User: The target is the Co2+/Mg2+ efflux protein ApaG from Gemmatimonadota, in a sequence that may be one domain of it: MEVDLAVVADAANVSQEGKLNILGVFDTIWAREFPFRHAAMVFVLRVRADFTDQGSHQLEIRLMDADGAQLFKAEGPLKVPGGPPGRPIKPHVIMGLSGISFPRPGDYSFEVMIDEHHLKSVPLWVMAAPGPRGDYA
The starting binder is a nanobody, numbered sequentially along its chain: QVQLAETGGGLVQPGGARTLSCAASESVSSLSIMGWYRQAPGKPRELVAEIYEGGNTAYGDSLKGRFTISRDNAANTVNLQMNNLAPEDTALYYCNAIRIRNFTMSEYWGQGTQVTVSS

Co-folded model of the target and the binder:
Amino acid sequence: MEVDLAVVADAANVSQEGKLNILGVFDTIWAREFPFRHAAMVFVLRVRADFTDQGSHQLEIRLMDADGAQLFKAEGPLKVPGGPPGRPIKPHVIMGLSGISFPRPGDYSFEVMIDEHHLKSVPLWVMAAPGPRGDYA
Amino acid sequence: QVQLAETGGGLVQPGGARTLSCAASESVSSLSIMGWYRQAPGKPRELVAEIYEGGNTAYGDSLKGRFTISRDNAANTVNLQMNNLAPEDTALYYCNAIRIRNFTMSEYWGQGTQVTVSS
Repeated sequence: MEVDLAVVADAANVSQEGKLNILGVFDTIWAREFPFRHAAMVFVLRVRADFTDQGSHQLEIRLMDADGAQLFKAEGPLKVPGGPPGRPIKPHVIMGLSGISFPRPGDYSFEVMIDEHHLKSVPLWVMAAPGPRGDYA
Repeated sequence: QVQLAETGGGLVQPGGARTLSCAASESVSSLSIMGWYRQAPGKPRELVAEIYEGGNTAYGDSLKGRFTISRDNAANTVNLQMNNLAPEDTALYYCNAIRIRNFTMSEYWGQGTQVTVSS
């Protein structure tokens, strides 16, 4: 199994037809003060699997700070359904994170693990915005 | 559904100290972020302190050095030690928790506990 898609976005959902909708993909947050609560955010993961991967797997998504310390860990089952032979199977997860806080500016990352194997690191850059003294540039 | 209950509020003299405790209906070690907010009359609710699942902490800018947040797994509480209290610290203090389970985030609030610093 490998990561097909992993992004941070403003919002995501699944249509009645099963299509994945992703709105407002970003990789950078600007904040003036810290700790900073971010109002609208989701983490979207889609995995590429084949029929040999069918079944339940342990998915783990960790948010790491710039010093490599874990802020939190989300975990749960990832179910890979049956599919036609020779065709990839692409299960997805939408994890809502609206209202989560970031303690400091820095280079954060989402680390994706399946069955204890590291698959992807997704950067999120949290930047200190210019102060209220004004920016004359 | 996580229930949060604050204790430890009350009347305090200026320069005094007080510890607030937040008991949770789930293990505090399994909650992704727990913290304390406060709201003074006529002011917006503001962050006081928070503690992350991994042990990191953060404090509101005006509160550094006077307040300390900690997790007590044995008591199943998150505590706020407040030192050198001033009348400006008079507020309703709320416990807050964020839980992420099966990739679903939920946020919970306590009812609040009043801290009043007399002049």
Structures and binding effects alike are computed here; nothing has been measured. Trial 1 makes the replacement Phe103Pro in CDR3 of the starting design, which serves as the first incumbent. Label the Phe103Pro variant as gain, loss, or neutral with respect to predicted binding.

Advisor: Loss, and a large one by prediction, so the starting design remains the incumbent. In it, the binder's Phe103 packs against the target's Leu59, Ile61, Ala74, Glu75, Gly76, Val93 and Met95, a mostly greasy surface formed by strands. With proline there, the model settles on no reliable placement, so no new contacts can be read. A likely reason is that proline is smaller and has no aromatic ring to cover that surface.

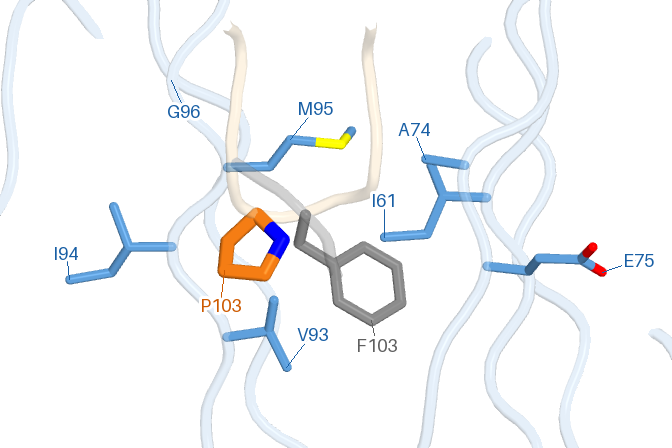
Phe103Pro laid onto the earlier design's pose, with the old side chain in gray, the new one in orange and target residues including Ile61, Ala74, Val93 and Met95 in blue. In every panel, a dashed line is a polar contact in that particular model; the discussion ignores those that don't recur across predictions.

User: Trial 2 returns to the same position of the same incumbent with Phe103Tyr, which keeps an aromatic ring. What happens to predicted binding of the target when the binder carries Phe103Tyr?

Advisor: Binding probably deteriorates, again by a large margin, and the incumbent stays. Tyrosine differs from phenylalanine only by a hydroxyl group, yet the predicted placement is lost once more. The surroundings offer an inference: the target's Leu59, Ile61, Val93 and Met95 are all nonpolar, and a polar hydroxyl may be poorly accommodated among them. An aromatic ring alone does not seem to be enough here.

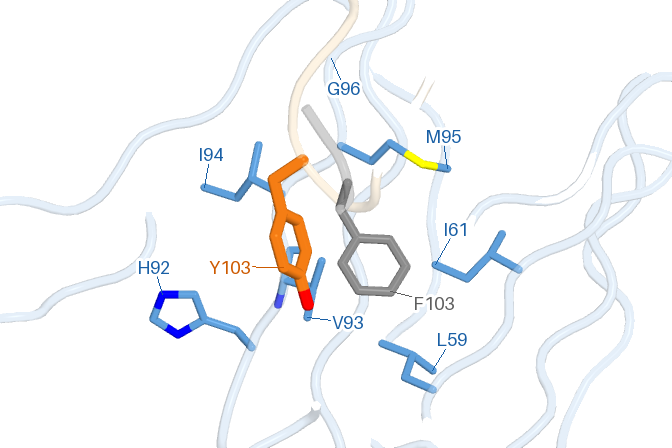
Phe103Tyr laid onto the earlier design's pose, near the target's Leu59, Ile61, Val93 and Met95.

User: Trial 3 moves to CDR1 of the incumbent, with Ile33Ser. Does predicted binding survive Ile33Ser intact?

Advisor: No, it is predicted to weaken, plainly though not drastically, and the incumbent is kept. The binder's Ile33 makes only a light contact with the target's Ile100, and Ser33 makes no lasting one. Changes also appear in CDR2, where the binder's Glu53 loses its backbone hydrogen bond with the target's Leu71 and its packing on Phe72. Serine is smaller and more polar than isoleucine, which probably suits a place beside a greasy target residue less well.

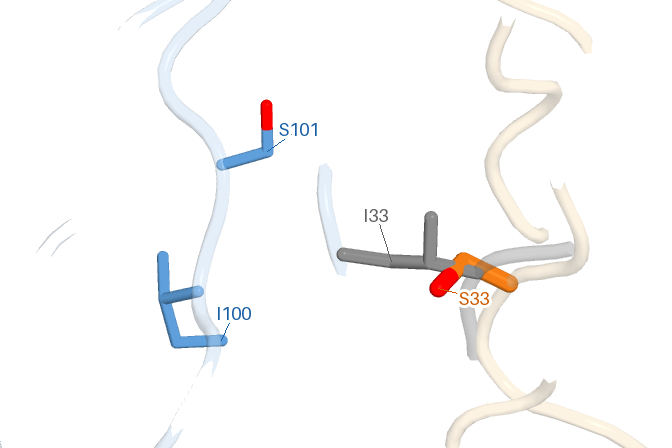
Ile33Ser, with the target's Ile100 and Ser101.

User: Trial 4 makes two replacements together in the incumbent: Tyr59Ala in CDR2 and Phe103Asn in CDR3. True or false: the pair strengthens predicted binding to the target.

Advisor: False; binding is predicted to get much weaker, and the incumbent stands. Tyr59 lies lightly against the target's Phe34 and Pro35, while Phe103 fills the greasy strand surface described earlier. Neither Ala59 nor Asn103 has a dependable predicted position. The pair cannot be divided into separate effects, but asparagine is small and polar, so a poor match to that surface would agree with the two earlier replacements of Phe103.

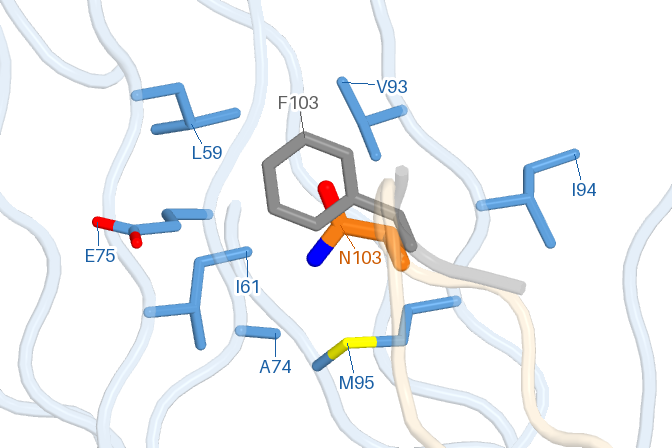
Phe103Asn laid onto the earlier design's pose, near the target's Leu59, Ile61, Val93 and Met95.

User: Trial 5 goes back to CDR1 of the incumbent with a milder change, Ile33Val. Characterise its predicted effect on binding to the target.

Advisor: Unfavourable: binding is predicted to suffer, again plainly, and the incumbent does not change. Valine is as nonpolar as isoleucine but slightly smaller. The faint contact with the target's Ile100 disappears, and an equally faint one with Leu71 takes its place. Since serine and valine are both smaller than isoleucine and both rank lower, size probably matters at this position.

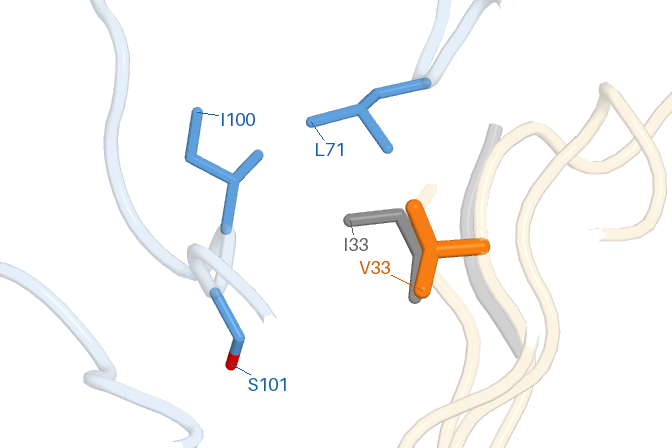
Ile33Val, with the target's Leu71, Ile100 and Ser101.

User: Trial 6 puts a larger, aromatic side chain into CDR3 of the incumbent: Ile98Tyr. Is the Ile98Tyr variant predicted to be the better binder here?

Advisor: No, it is predicted worse, by a plain margin, so the incumbent holds. That is surprising from the contacts alone. The binder's Ile98 only grazes the target's Gly99 and Ile100, whereas Tyr98 packs against Gly99, hydrogen-bonds to its backbone and also hydrogen-bonds to Arg37. The contacts do not explain the loss. It is a useful warning that more contacts need not mean a better predicted binder.

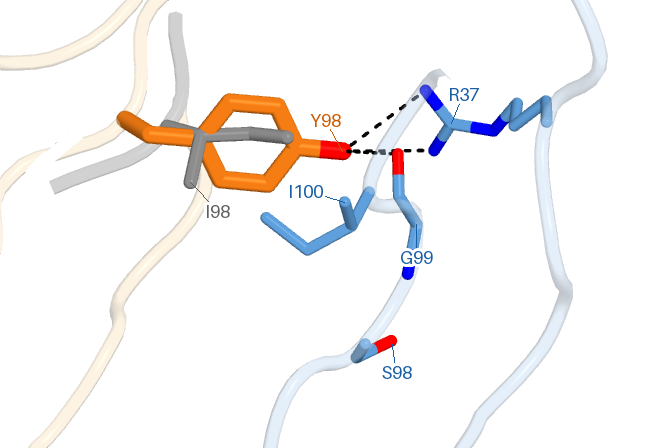
Ile98Tyr, with the target's Arg37, Ser98, Gly99 and Ile100.

User: Trial 7 stays in CDR3 of the incumbent and makes the replacement Ile100Gly. Label the variant as gain, loss, or neutral with respect to predicted binding.

Advisor: Loss, a large one by prediction, and the incumbent remains. The binder's Ile100 packs against the target's Phe72 and Ala74, both on a strand. Glycine has no side chain with which to replace that nonpolar contact, and the model no longer places the residue with confidence. Losing the isoleucine's bulk is the probable reason.

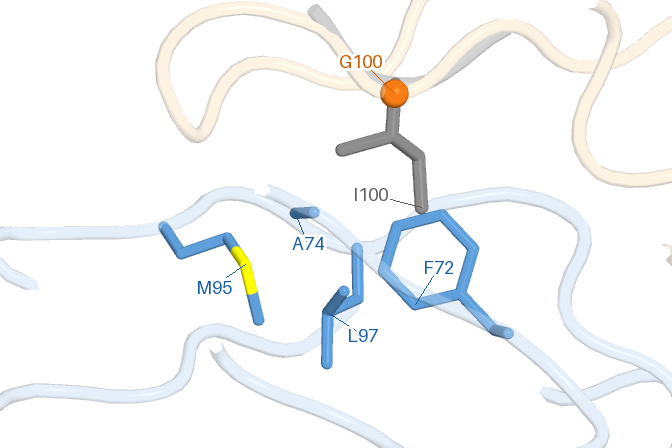
Ile100Gly, with the target's Phe72, Ala74, Met95 and Leu97.

User: Trial 8 pairs two CDR2 replacements in the incumbent, Glu53Pro and Thr57Val. What happens to predicted binding when the binder carries both?

Advisor: Binding probably deteriorates, and by a large margin, leaving the incumbent in place. Glu53 shares a backbone hydrogen bond with the target's Leu71, packs against Phe72, and uses its side chain to hydrogen-bond to the backbone of Lys73. Pro53 keeps only light touches on Gln70, Leu71 and Phe72. Residue 57 brushes the target's Arg104 before and after, and the binder's Ala58 loses its packing on Pro35. Proline is poorly suited to backbone hydrogen bonding, which may contribute, but the two replacements are not separated.

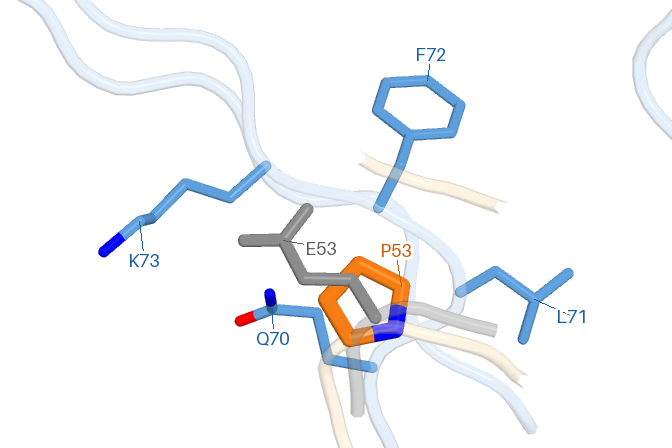
Glu53Pro, with the target's Gln70, Leu71, Phe72 and Lys73.

User: Trial 9 changes a charged CDR3 residue of the incumbent, with Glu107Trp. Does predicted binding survive Glu107Trp intact?

Advisor: No, it is predicted to weaken greatly, and the incumbent is retained. The binder's Glu107 forms a salt bridge with the target's Arg37, negative against positive. Tryptophan is large and uncharged, so it cannot keep that pairing, and its own position is left uncertain by the model. The lost charge is a reasonable explanation, although the added bulk could also play a part.

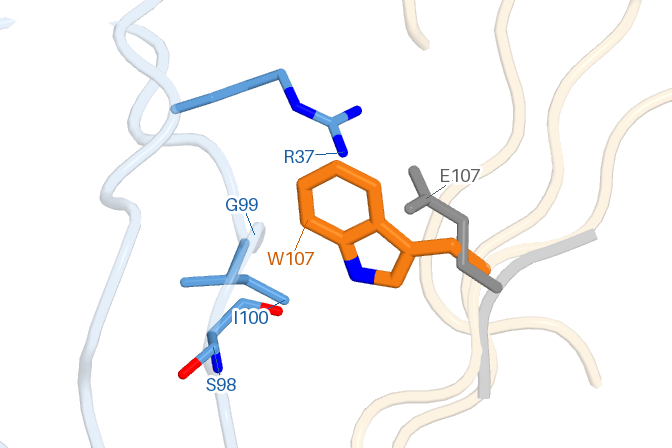
Glu107Trp laid onto the earlier design's pose, near the target's Arg37, Ser98, Gly99 and Ile100.

User: Trial 10 makes the CDR3 replacement Asn102Lys in the incumbent. True or false: Asn102Lys strengthens predicted binding to the target.

Advisor: False; binding is predicted to get much weaker, and the incumbent is unchanged. Asn102 only skims the target's Glu75, Gly76 and Pro77. A positive lysine close to Glu75 might look attractive on charge alone, but the model finds no trustworthy placement for it. The light original contacts do not account for so large a loss.

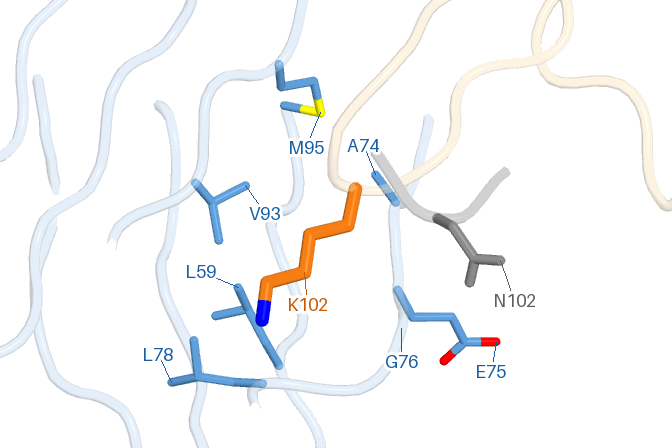
Asn102Lys laid onto the earlier design's pose, near the target's Ala74, Glu75, Gly76 and Val93.

User: Trial 11 returns to CDR2 of the incumbent with a single replacement, Glu53Ser. Characterise its predicted effect on binding to the target.

Advisor: Favourable: binding is predicted to improve, plainly, and the Glu53Ser design becomes the new incumbent. Ser53 keeps the backbone hydrogen bond with the target's Leu71. It gives up glutamate's packing on Phe72 and its side-chain hydrogen bond to the backbone of Lys73. A contact count would not forecast this gain, but it suggests that the glutamate side chain is dispensable while the backbone bond remains.

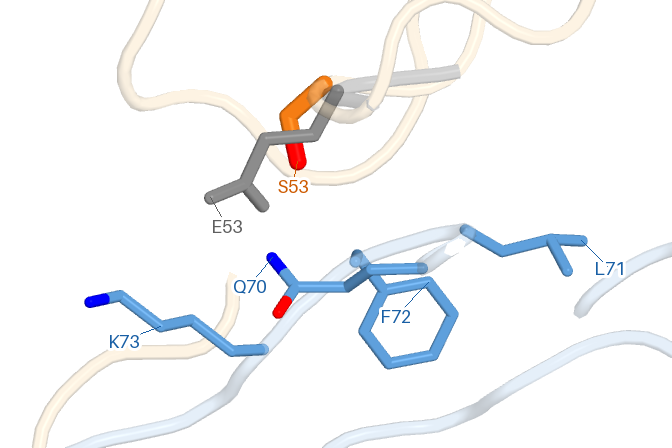
Glu53Ser, with the target's Gln70, Leu71, Phe72 and Lys73.

User: Trial 12 builds on that Ser53 incumbent with another CDR2 replacement, Tyr52Lys. Is the Tyr52Lys variant predicted to be the better binder here?

Advisor: No, it is predicted far worse, so the Ser53 design stays the incumbent. The binder's Tyr52 packs against the target's Leu71 and Pro103 and hydrogen-bonds to both the side chain and the backbone of Ser101. Lys52 keeps only the packing on Leu71. Nearby, the backbone hydrogen bonds from Ser53 and Gly54 to Leu71 vanish, as does Ser32's packing on Phe72, while Ile98 gains packing on Gly99. Lysine has no aromatic ring, which probably makes it a poor stand-in for tyrosine.

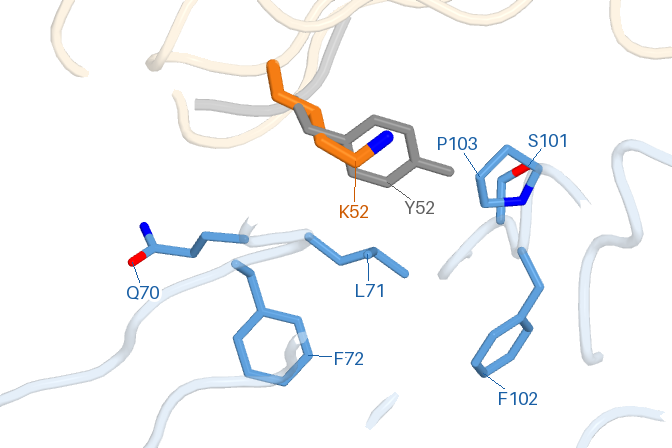
Tyr52Lys, with the target's Leu71, Phe72, Ser101 and Pro103.

User: Trial 13 combines Ser32Ala in CDR1 with Thr104Val in CDR3, both in the Ser53 incumbent. Label the double variant as gain, loss, or neutral with respect to predicted binding.

Advisor: Gain, a plain one by prediction, and the double variant takes over as the incumbent. Residue 32 packs against the target's Phe72 both as serine and as alanine. Residue 104 has no lasting target contact in either form. Alanine is less polar than serine, which may suit a phenylalanine neighbour, but the replacements were tried only together, so neither can claim the gain.

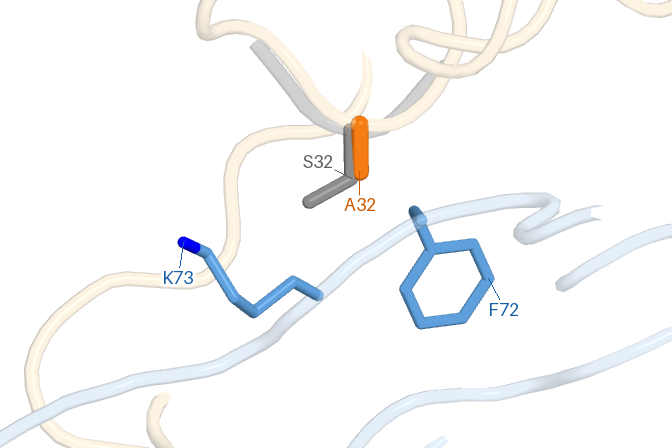
Ser32Ala, with the target's Phe72 and Lys73.

User: Trial 14 tests position 52 again, now in the incumbent carrying Ala32, Ser53 and Val104. What happens to predicted binding of the target when the binder carries Tyr52Leu?

Advisor: Binding probably deteriorates by a large margin, and the incumbent is kept. Leucine is nonpolar and could in principle lie against the target's Leu71 and Pro103, but it has neither tyrosine's ring nor its hydroxyl. It therefore cannot reproduce the side-chain hydrogen bonds to Ser101, and its placement is unresolved. With lysine also ranking far lower, tyrosine's combination of ring and hydroxyl probably matters.

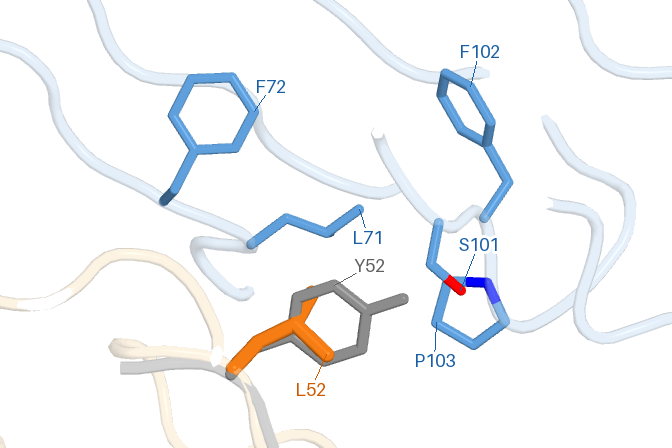
Tyr52Leu, with the target's Leu71, Phe72, Ser101 and Pro103.

User: Trial 15 makes the CDR3 replacement Arg101Lys in the same incumbent. Does predicted binding survive Arg101Lys intact?

Advisor: Yes, and it is predicted to improve, plainly, so the Lys101 design is the new incumbent. Neither arginine nor lysine makes a steady target contact here, and both carry a positive charge. The visible differences are elsewhere: the binder's Glu50 now packs against the target's Pro35, and Asn96 hydrogen-bonds to Arg37. These may accompany the gain, but nothing at position 101 itself explains it.

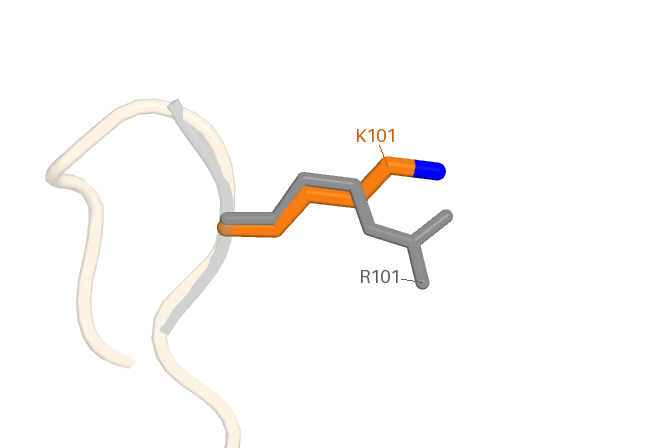
Arg101Lys, with no target residue close enough to be drawn.

User: Trial 16 introduces a negative charge in CDR2 of the Lys101 incumbent, with Asn56Glu. True or false: Asn56Glu strengthens predicted binding to the target.

Advisor: False; binding is predicted to be essentially unchanged, and the incumbent is not replaced. In this incumbent, Asn56 hydrogen-bonds to the target's Arg104. Glu56 forms a salt bridge with Arg104 instead and packs against Ala69 and Leu71, but it also brings its negative charge close to the target's Asp65. Attraction and repulsion may roughly cancel.

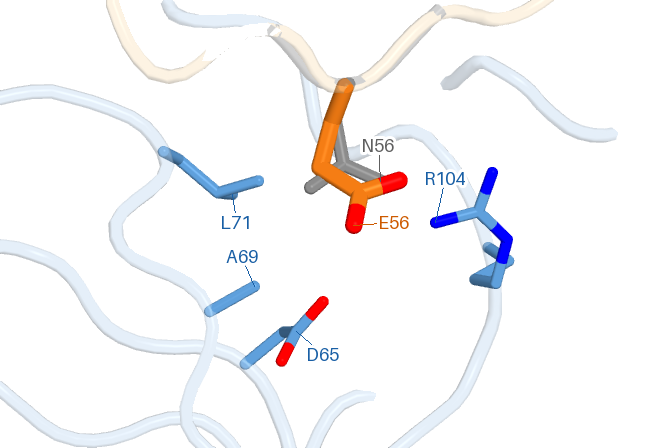
Asn56Glu, with the target's Asp65, Ala69, Leu71 and Arg104.

User: Trial 17 makes the CDR3 replacement Met105Gln in the Lys101 incumbent. Characterise its predicted effect on binding to the target.

Advisor: Unfavourable: binding is predicted to suffer, plainly, and the Lys101 design remains the incumbent. The binder's Met105 packs against the target's Leu97, Gly99 and Ile100. Gln105 packs against Leu97 and Ser98 and adds a side-chain hydrogen bond to the backbone of Ser98. Elsewhere, Tyr37 loses its hydrogen bond to Arg37 and Glu50 its packing on Pro35, while Ile33 shifts from Ile100 to Phe72. Polar glutamine is probably a weaker match than methionine for this largely nonpolar patch.

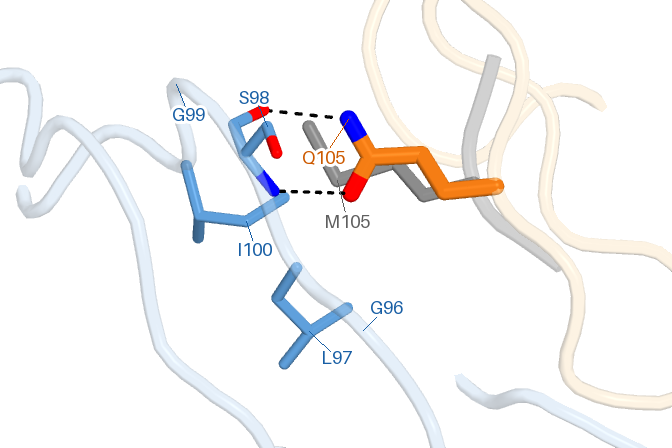
Met105Gln, with the target's Leu97, Ser98, Gly99 and Ile100.

User: Which design is best overall, and how does it compare with the start?

Advisor: The Lys101 incumbent is the overall best, and it is predicted to bind far better than the starting design. It carries four replacements: Ser32Ala, Glu53Ser, Arg101Lys and Thr104Val. Its sequence is: QVQLAETGGGLVQPGGARTLSCAASESVSSLAIMGWYRQAPGKPRELVAEIYSGGNTAYGDSLKGRFTISRDNAANTVNLQMNNLAPEDTALYYCNAIRIKNFVMSEYWGQGTQVTVSS

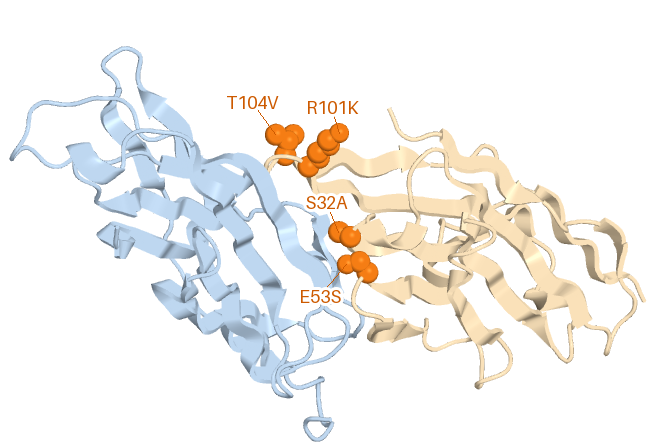
The whole final complex, with the target in pale blue, the binder in pale orange and the side chains that differ from the start as orange spheres.

User: What, then, does this target want from a binder?

Advisor: The predictions favor a nonpolar CDR3 core. Position 103 calls for phenylalanine against the target's Leu59, Ile61, Val93 and Met95; proline and tyrosine each rank far lower alone, as does asparagine when paired with Tyr59Ala. Position 100 wants bulk such as isoleucine against Phe72 and Ala74, not glycine, and position 105 prefers methionine to glutamine. In CDR1, isoleucine at 33 outranks both serine and valine.

Around that core, specific polar contacts matter. Tyrosine at 52 serves the target's Leu71, Ser101 and Pro103 better than lysine or leucine. Glutamate at 107 pairs with Arg37, and tryptophan there is best avoided. At 53, small serine is favored over glutamate and keeps the backbone bond with Leu71; proline looks risky, though it was tried only alongside Thr57Val. At 56, asparagine and glutamate are predicted to be comparable, so a salt bridge to Arg104 brings no clear benefit with Asp65 nearby.

Some preferences lack a contact-based explanation: isoleucine over tyrosine at 98, asparagine over lysine at 102, and lysine over arginine at 101. Alanine at 32 and valine at 104 are favored as a pair, with their separate shares unknown. The broad guidance is to keep the greasy CDR3 contacts and the Arg37 charge pairing, and not to judge a replacement by the number of contacts it adds.